Mutating a nanobody against a Parabacteroides goldsteinii RelE/ParE family toxin

The target was a type II toxin-antitoxin system RelE/ParE family toxin from Parabacteroides goldsteinii.

Target sequence, possibly one domain of the protein: MWKNKLWRKKAIEYENLIYETVRQLTSGYLLNAEYPYLPTKDKRYRRAILPAHFILYRITKDRIEVLNILHQAVSITQAKKNRNIKP

Starting nanobody, numbered sequentially along the chain: QVQLVESGGGVVQAGGSLRLSCAASGSTLSTYLVAWYRQAPGNVRRLVAAISRSGSRTNYEDSVRGRFTISRDNAENTVSLQMNSLKPEDTAIYYCNVLFLDPRTGDLRLSWGQGTQVTVSS

In silico complex, binder last:
Amino acid sequence: MWKNKLWRKKAIEYENLIYETVRQLTSGYLLNAEYPYLPTKDKRYRRAILPAHFILYRITKDRIEVLNILHQAVSITQAKKNRNIKP
Amino acid sequence: QVQLVESGGGVVQAGGSLRLSCAASGSTLSTYLVAWYRQAPGNVRRLVAAISRSGSRTNYEDSVRGRFTISRDNAENTVSLQMNSLKPEDTAIYYCNVLFLDPRTGDLRLSWGQGTQVTVSS
């Protein structure tokens, strides 16, 4: 059964898409929309769009921090819960 | 690392104009989104304007839209901020920056210039 080889190929392709999306932040990080469920004065929480997900990131003084990769159907309650991971 | 130098700051009366320039040494700006930030006394740095790699997309803070124009000249390796109809509240240190990918660590880091002072007197 070659299903495992197909799954591995699809997983590698999606991983490469994530890496490319992160790399493209060098050209677009201030052009991506603010994440609407974490508003701030400086719009430091933003999202980069993938086909079924988005990459939630934060702009700090000296770097970009990738915080999570979330399904686009995630509710505001689930998004806040995911950001505040409890011990 | 990208080394950035801002220039073109100075003292100007309200209603006047200034043109800021951002240049890189040892690197080309053409591979980067470039942004201008400003920092007024006692405040944090805030985004003023950003321009995409090609120049085809721009973003402006609401308070400067229509008065400031960000542009780039990739042949001259510069990004400029034309500031018209200046107001006292535009007084700040202006910084340009880029986001670069550190090939050694994979980190996305911001590189800043040292800043140029803009002072708008009434």
């Amino acid at each position: 059964m070659w299903k495992n080889k197909l799954w591995r190929k699809k997983a590698i392709e999606y991983e490469n898409l994530i890496y490319e999306t992160v790399r493209q932040l060098t050209s677009g990080y201030l052009l991506n929309a603010e994440y609407p469920y974490l508003p701030t004065k400086d719009k430091r929480y933003r999202r980069a769009i993938l086909p079924a997900h988005f990459i939630l990131y934060r702009i700090t003084k000296d770097r970009i921090e990738v915080l999570n990769i979330l399904h686009q159907a995630v509710s505001i309650t689930q998004a806040k819960k995911n950001r505040n991971i409890k011990p | 690392q990208v080394q950035l130098v801002e220039s073109g700051g100075g003292v100007v009366q309200a209603g006047g104009s200034l043109r800021l320039s951002c240049a890189a040494s040892g690197s080309t700006l053409s591979t980067y989104l470039v942004a201008w930030y400003r920092q007024a006394p006692g405040n944090v740095r805030r985004l003023v304007a950003a321009i995409s790699r090609s120049g085809s997309r721009t973003n402006y803070e609401d308070s400067v839209r229509g008065r400031f124009t960000i542009s780039r000249d990739n042949a001259e390796n510069t990004v400029s901020l034309q500031m018209n109809s200046l107001k006292p509240e535009d007084t700040a240190i202006y910084y340009c920056n880029v986001l670069f990918l550190d090939p050694r660590t994979g980190d996305l880091r911001l590189s800043w210039g040292q800043g140029t002072q803009v002072t708008v007197s009434s």

All structures and binding effects described here were predicted by computation, and none were measured.

Mutant 1. The starting design, serving as the reference, was mutated from L to M at position 110. In CDR3, L110 had packed against target Y29 and D62 and made a backbone-to-backbone hydrogen bond with D62. The predicted binding call was a gain. M110 kept those contacts and also reached target K61 and R63, probably because its longer, unbranched side chain could lie along that loop. This mutant became the reference.

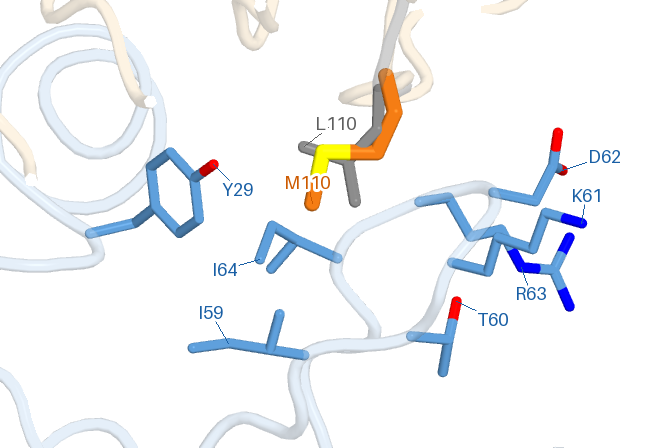
L to M at position 110 near target Y29 and K61 to R63, with the old side chain gray, the new one orange and target residues blue. Each close-up shows one of several predicted models, with close polar atoms joined by dashes; a bond that most other predictions lack is treated as absent in the text.

Mutant 2. Two CDR3 mutations were combined, L to W at position 99 and M to R at position 110. L99 had packed against target L25, T26, Y29 and I64, and M110 against target Y29 and K61 to R63. The pair was notable for sharply impairing predicted binding. No reliable complex was modelled. An oversized ring at 99 or a positive charge near target K61 and R63 could have been responsible. The reference was kept.

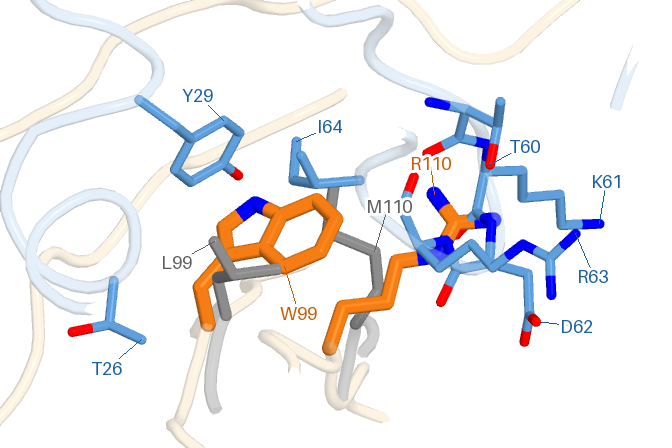
L to W at position 99 and M to R at position 110, overlaid on the reference pose near target T26, Y29, D62 and I64.

Mutant 3. The mutation was N to L at position 59, in CDR2, where N59 had hydrogen-bonded to the backbone of target L30. With it, predicted binding went up. L59 gave up that bond and packed against target L30 and L31, while binder A50 lost its packing on L30. Covering two greasy side chains was apparently worth more than the polar contact. This mutant became the reference.

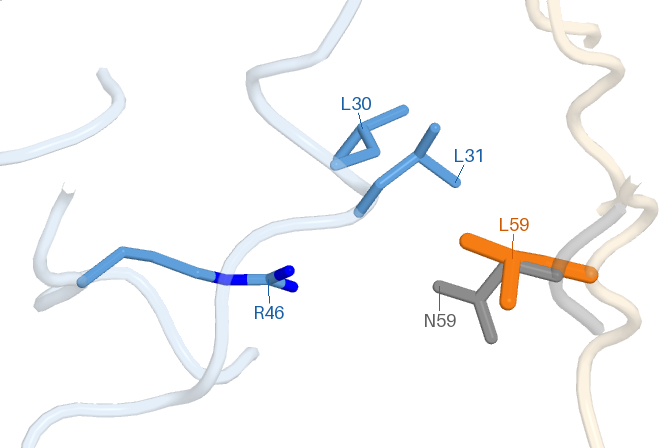
N to L at position 59, with target L30, L31 and R46.

Mutant 4. The mutation was R to M at position 109, a CDR3 residue that had only grazed target D62 and R63. The computed binding call was essentially no change. M109 packed against target R63 and removed a positive charge from its vicinity, but this side chain seemed too peripheral for either to matter. The reference was kept.

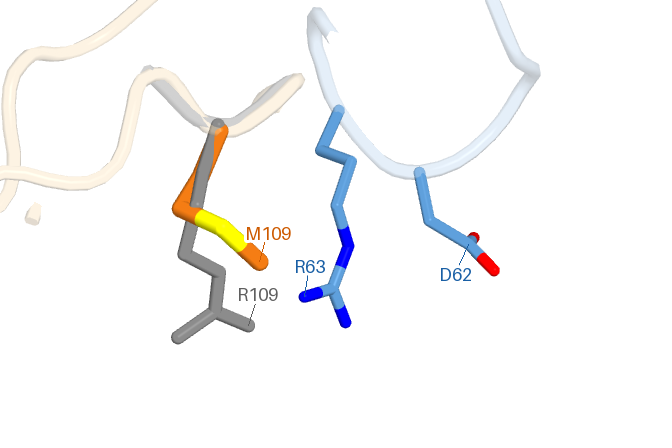
R to M at position 109, beside target D62 and R63.

Mutant 5. The mutation was L to R at position 33, in CDR1. L33 had packed against target S27, L30 and L31, and its backbone had hydrogen-bonded to that of target T26. This mutation drew attention because it severely weakened predicted binding. No dependable pose emerged, plausibly because a long, charged side chain fitted poorly against the target's leucines. The reference stood.

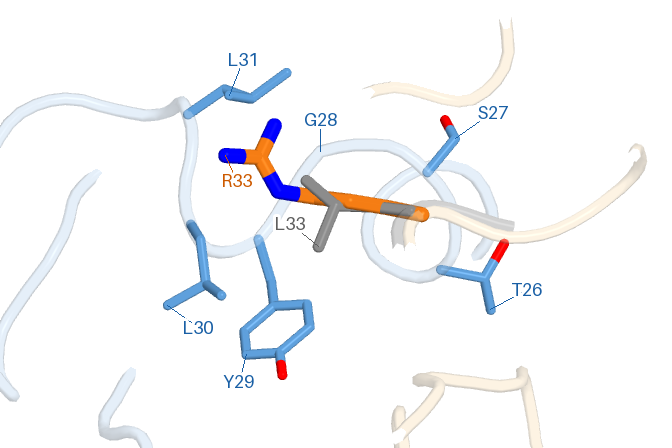
L to R at position 33, overlaid on the reference pose near target T26 to L31.

Mutant 6. This mutant carried L to E at position 33 and S to N at position 52. L33 had lain against target S27, L30 and L31, while S52 in CDR2 had only brushed L31. With both mutations, predicted binding went down. E33 kept the backbone bond to target T26, packed against S27, G28 and L30, and hydrogen-bonded to the backbone of Y29 and L30. N52 packed against target L31, and binder R53 gained a backbone bond to target S27. Burying a charge at 33 may have outweighed the new bonds, although neither mutation was tested alone. The reference was kept.

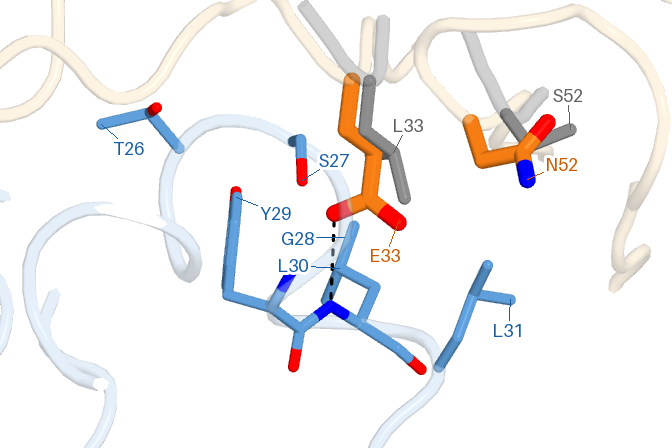
L to E at position 33 and S to N at position 52, with target T26 to L31.

Mutant 7. The mutation was T to D at position 28, a CDR1 residue with no persistent target contact. The predicted binding call was about even. D28 made no lasting contact either, so its charge probably had little to act on. The reference was kept.

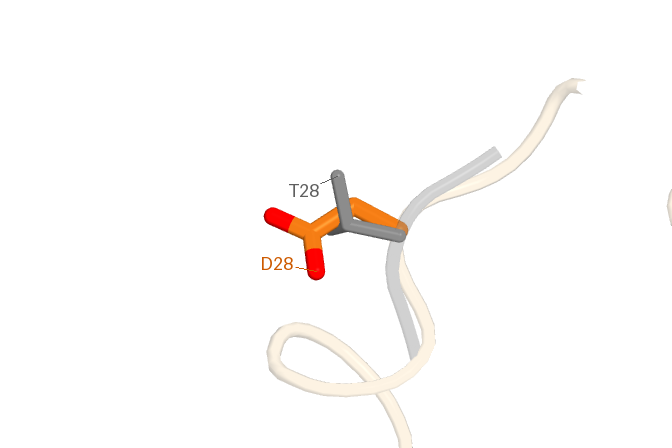
T to D at position 28, with no target residue close enough to be drawn.

Mutant 8. The mutations were L to F at position 33 and L to F at position 99. L33 had touched target S27, L30 and L31, and L99 had touched target L25, T26, Y29 and I64. The pair merited a look because it greatly impaired modelled binding. The complex could not be placed with confidence. Both positions stayed hydrophobic, which suggested that a rigid ring was too large or the wrong shape at one or both. The reference stood.

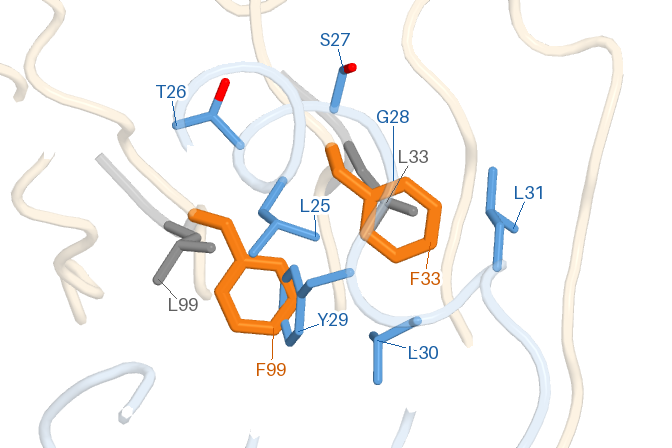
L to F at positions 33 and 99, overlaid on the reference pose near target L25 to L31.

Mutant 9. The mutation was L to W at position 59, where L59 had packed against target L30 and L31. With this mutation, expected binding fell. W59 held no steady contact with the target. Hydrophobicity alone seemed insufficient here, as the broad ring may have been unable to settle where leucine had. The reference was kept.

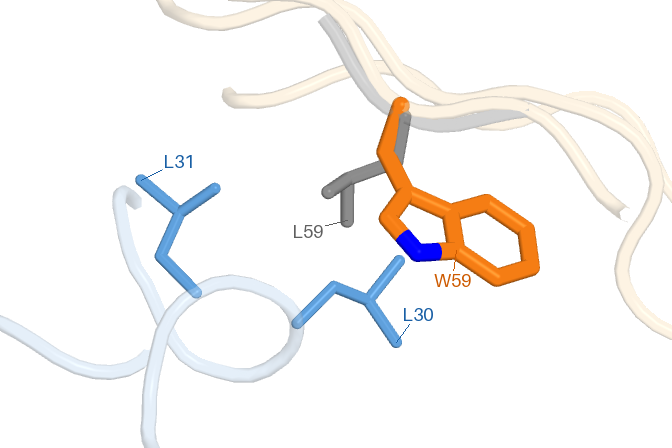
L to W at position 59, with target L30 and L31.

Mutant 10. This mutant combined A to I at position 50 with R to N at position 109. A50 in CDR2 had lightly touched target L30, and R109 had grazed target D62 and R63. The predicted binding call was a large loss, with no trustworthy pose. Since position 109 had tolerated methionine, crowding of target L30 by the branched I50 was the more likely cause, though this was not isolated. The reference stood.

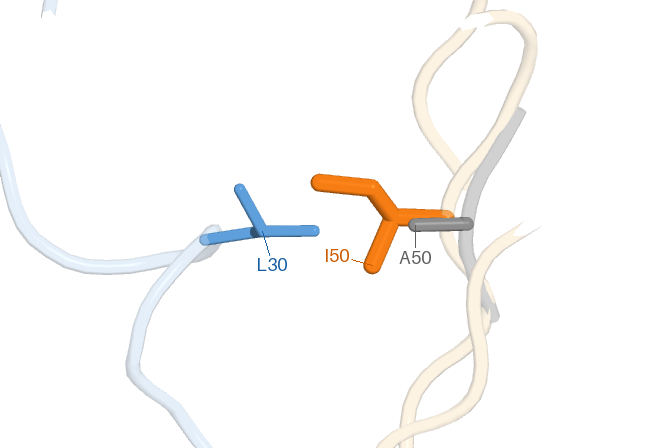
A to I at position 50, overlaid on the reference pose beside target L30.

Mutant 11. The mutations were L to K at position 99 and F to L at position 100, both in CDR3. L99 had packed against target L25, T26, Y29 and I64, whereas F100 had only skimmed T26. The pair was of interest because it sharply reduced predicted binding. No convincing complex formed. Lysine would have put a charge into a largely nonpolar site, but losing F100 might also have unsettled the binder loop. The reference was kept.

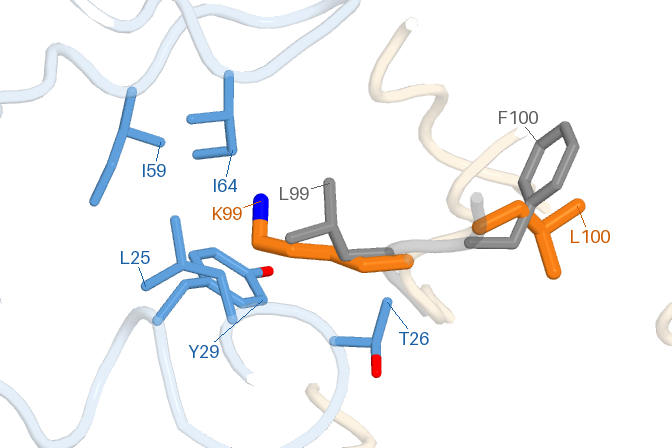
L to K at position 99 and F to L at position 100, overlaid on the reference pose near target L25, T26, Y29 and I64.

Mutant 12. This mutant carried L to W at position 99 and M to S at position 110. Both old residues had packed against target Y29, with L99 also touching L25, T26 and I64, and M110 also touching K61 and D62. With these mutations, predicted binding dropped steeply, and no reliable pose was found. W99 had now fared badly with two different partners, which pointed to its bulk, although the small S110 could also have cost packing. The reference stood.

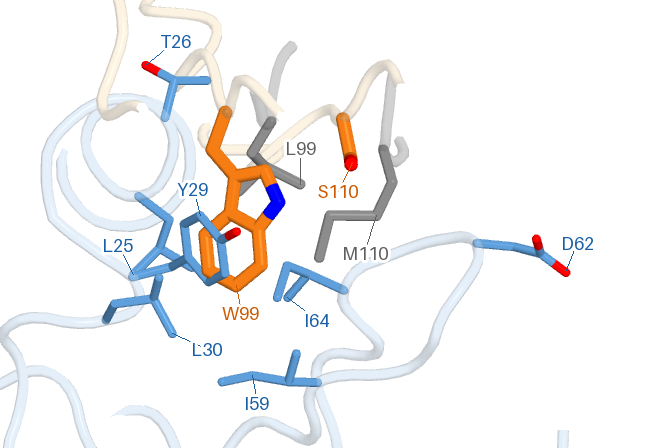
L to W at position 99 and M to S at position 110, overlaid on the reference pose near target L25, Y29, D62 and I64.

Mutant 13. The mutations were L to V at position 108 and M to L at position 110. L108 in CDR3 had packed against target V22, L25 and I64 and made a backbone-to-backbone hydrogen bond with I64, while M110 had lain against target Y29, K61 and D62. The computed binding call was a large loss, and the pose became uncertain. Leucine at 110 had supported a complex in the starting design, so suspicion fell mainly on V108, perhaps too short to reach the target's hydrophobic patch. The reference was kept.

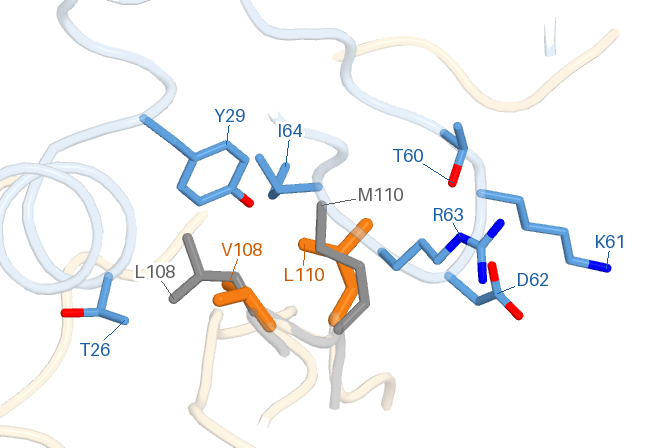
L to V at position 108 and M to L at position 110, with target T26, Y29 and T60 to I64.

Mutant 14. The mutation was N to W at position 97, in CDR3, where N97 had hydrogen-bonded to target Y29. It was worth noting because it badly impaired predicted binding. No credible pose remained. Tryptophan probably both removed the hydrogen bond and took up space needed by the target's tyrosine. The reference stood.

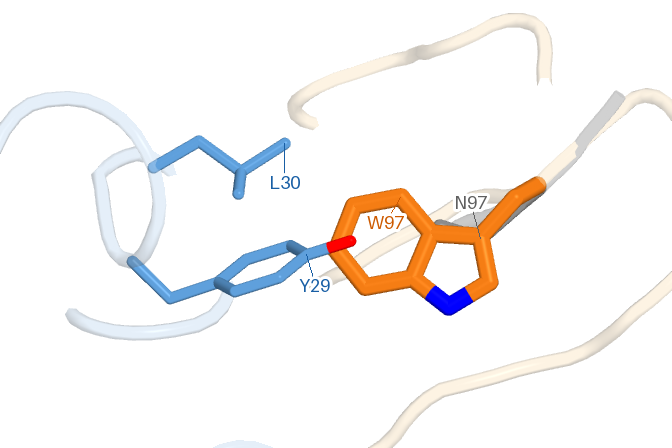
N to W at position 97, overlaid on the reference pose near target Y29 and L30.

Mutant 15. This mutant combined R to Y at position 53 with L to V at position 99. R53 in CDR2 had packed against target S27, and L99 against target L25, T26, Y29 and I64. With both mutations, predicted binding rose. Y53 still touched target S27, V99 kept T26, Y29 and I64 but let go of L25, and binder L33 gained packing on target Y29. The smaller valine may have let the surfaces settle together, but this mutant could not separate the two effects. It became the reference, with both mutations carried forward.

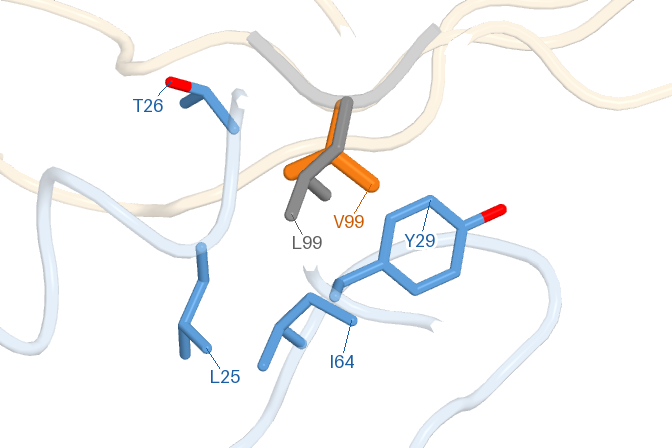
L to V at position 99, with target L25, T26, Y29 and I64.

Mutant 16. The mutation was L to I at position 101, a CDR3 residue that had packed against target R23. The predicted binding call was no real change. I101 kept that contact and added target T26, so the two similarly sized side chains seemed to serve equally well against this helix. The reference was kept.

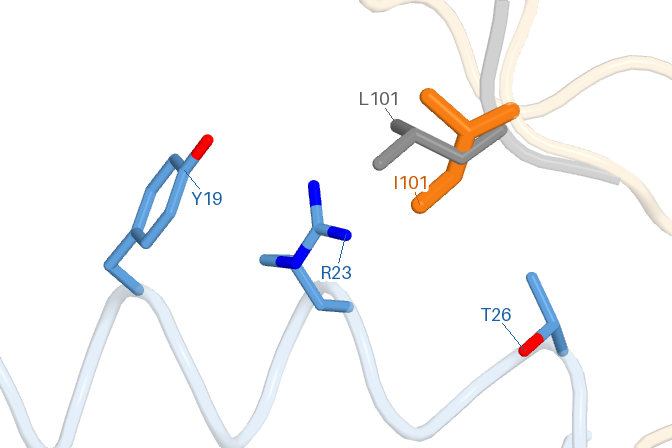
L to I at position 101, with target Y19, R23 and T26.

Mutant 17. The mutation was N to I at position 97, where N97 had hydrogen-bonded to target Y29. It deserved attention because it weakened predicted binding. I97 made only glancing contact with Y29, and the binder's framework residue Y37 also lost its hydrogen bond to that tyrosine. The loss of both polar partners was the likely cost. The reference stood.

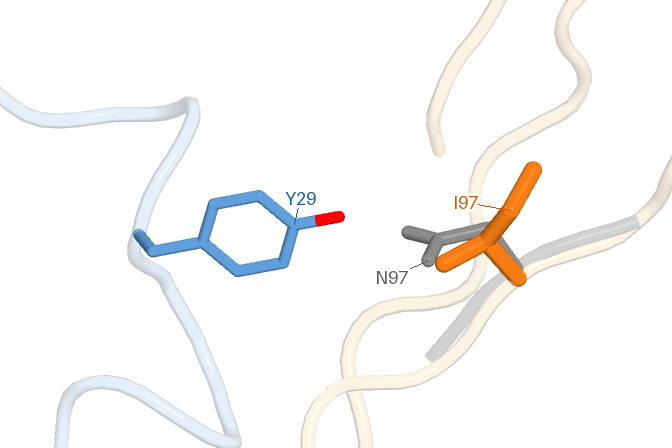
N to I at position 97, beside target Y29.

Mutant 18. The mutations were Y to R at position 53 and D to E at position 107. Y53 had packed against target S27, and D107 in CDR3 had made no lasting target contact. With this pair, predicted binding stayed about where it was. R53 touched target S27, E107 remained out of steady contact, and binder L33 lost its packing on target G28. Restoring arginine at little apparent cost suggested that V99 supplied most of the gain in mutant 15, unless E107 masked a loss. The reference was kept.

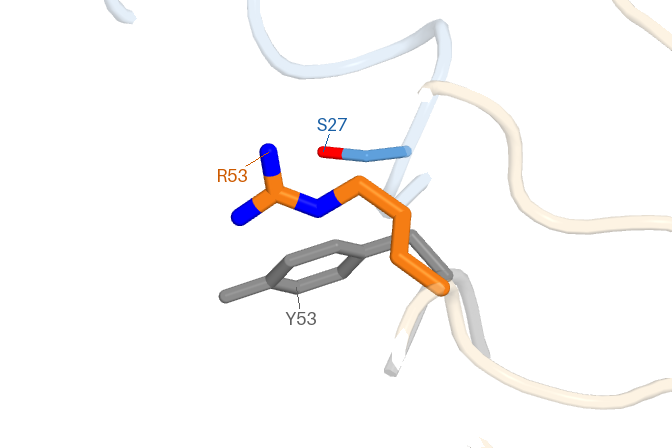
Y to R at position 53, beside target S27.

Mutant 19. This mutant carried L to D at position 59 and R to G at position 109. L59 had packed against target L30 and L31, and R109 had grazed target D62 and R63. The predicted binding call was a large loss. D59 made no steady target contact, G109 remained marginal, and binder A50 regained packing on target L30. A carboxylate was probably a poor partner for the two leucines, though glycine may also have loosened CDR3. The reference stood.

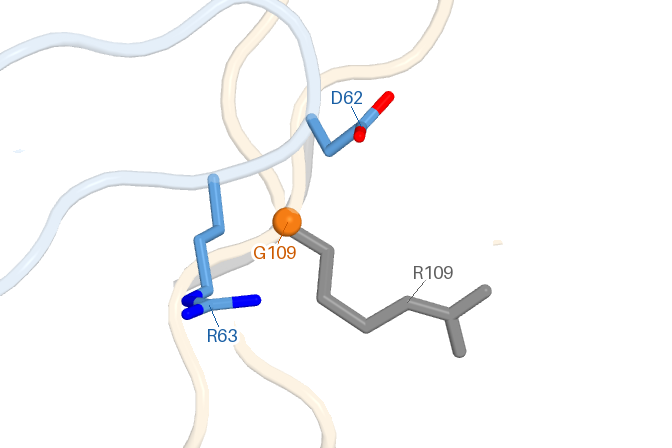
R to G at position 109, with target D62 and R63.

The best design overall was mutant 15, which carried R to Y at position 53, N to L at position 59, L to V at position 99 and L to M at position 110. Its interface was modelled with confidence, and its predicted binding was far better than that of the starting design.

Final sequence: QVQLVESGGGVVQAGGSLRLSCAASGSTLSTYLVAWYRQAPGNVRRLVAAISYSGSRTLYEDSVRGRFTISRDNAENTVSLQMNSLKPEDTAIYYCNVVFLDPRTGDLRMSWGQGTQVTVSS

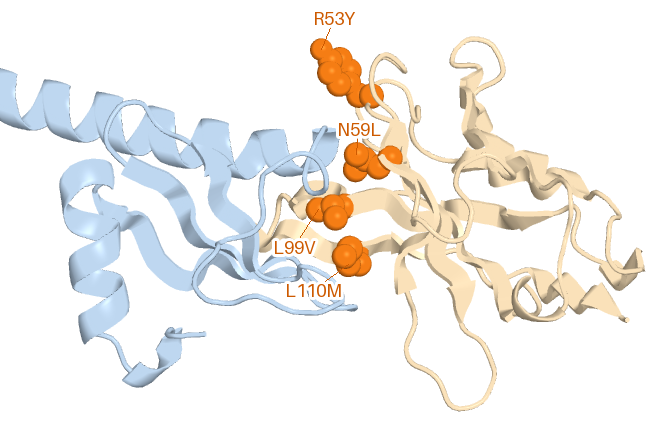
The final complex, with the target pale blue, the binder pale orange and the side chains that differ from the start shown as orange spheres.

The predictions favored a binder that covered the target's helix end and loop, from V22 to L31, with moderately sized hydrophobic side chains. Binder L33 and L59, helped by framework L47, covered target L30 and L31. Binder V99 sat against target T26, Y29 and I64, L108 against V22, L25 and I64, and the flexible M110 along Y29 and K61 to R63.

They also favored keeping the polar anchors. Binder N97 and Y37 hydrogen-bonded to target Y29. The target's backbone was held at T26 by binder L33, at I64 by L108, at D62 by M110 and at K61 by W112. Binder positions 28, 53, 101 and 107 appeared tolerant of the substitutions tried, as did 109 of methionine.

The models argued against large rings or charges at binder positions 33, 59 and 99, and against a hydrophobic replacement for N97. A larger residue at 50, a shorter one at 108, and arginine or serine at 110 were also suspect, though these, like several of the rings and charges, were tried only in pairs. Overall, predicted binding to this target depended more on side chains that fitted closely than on added bulk or extra contacts.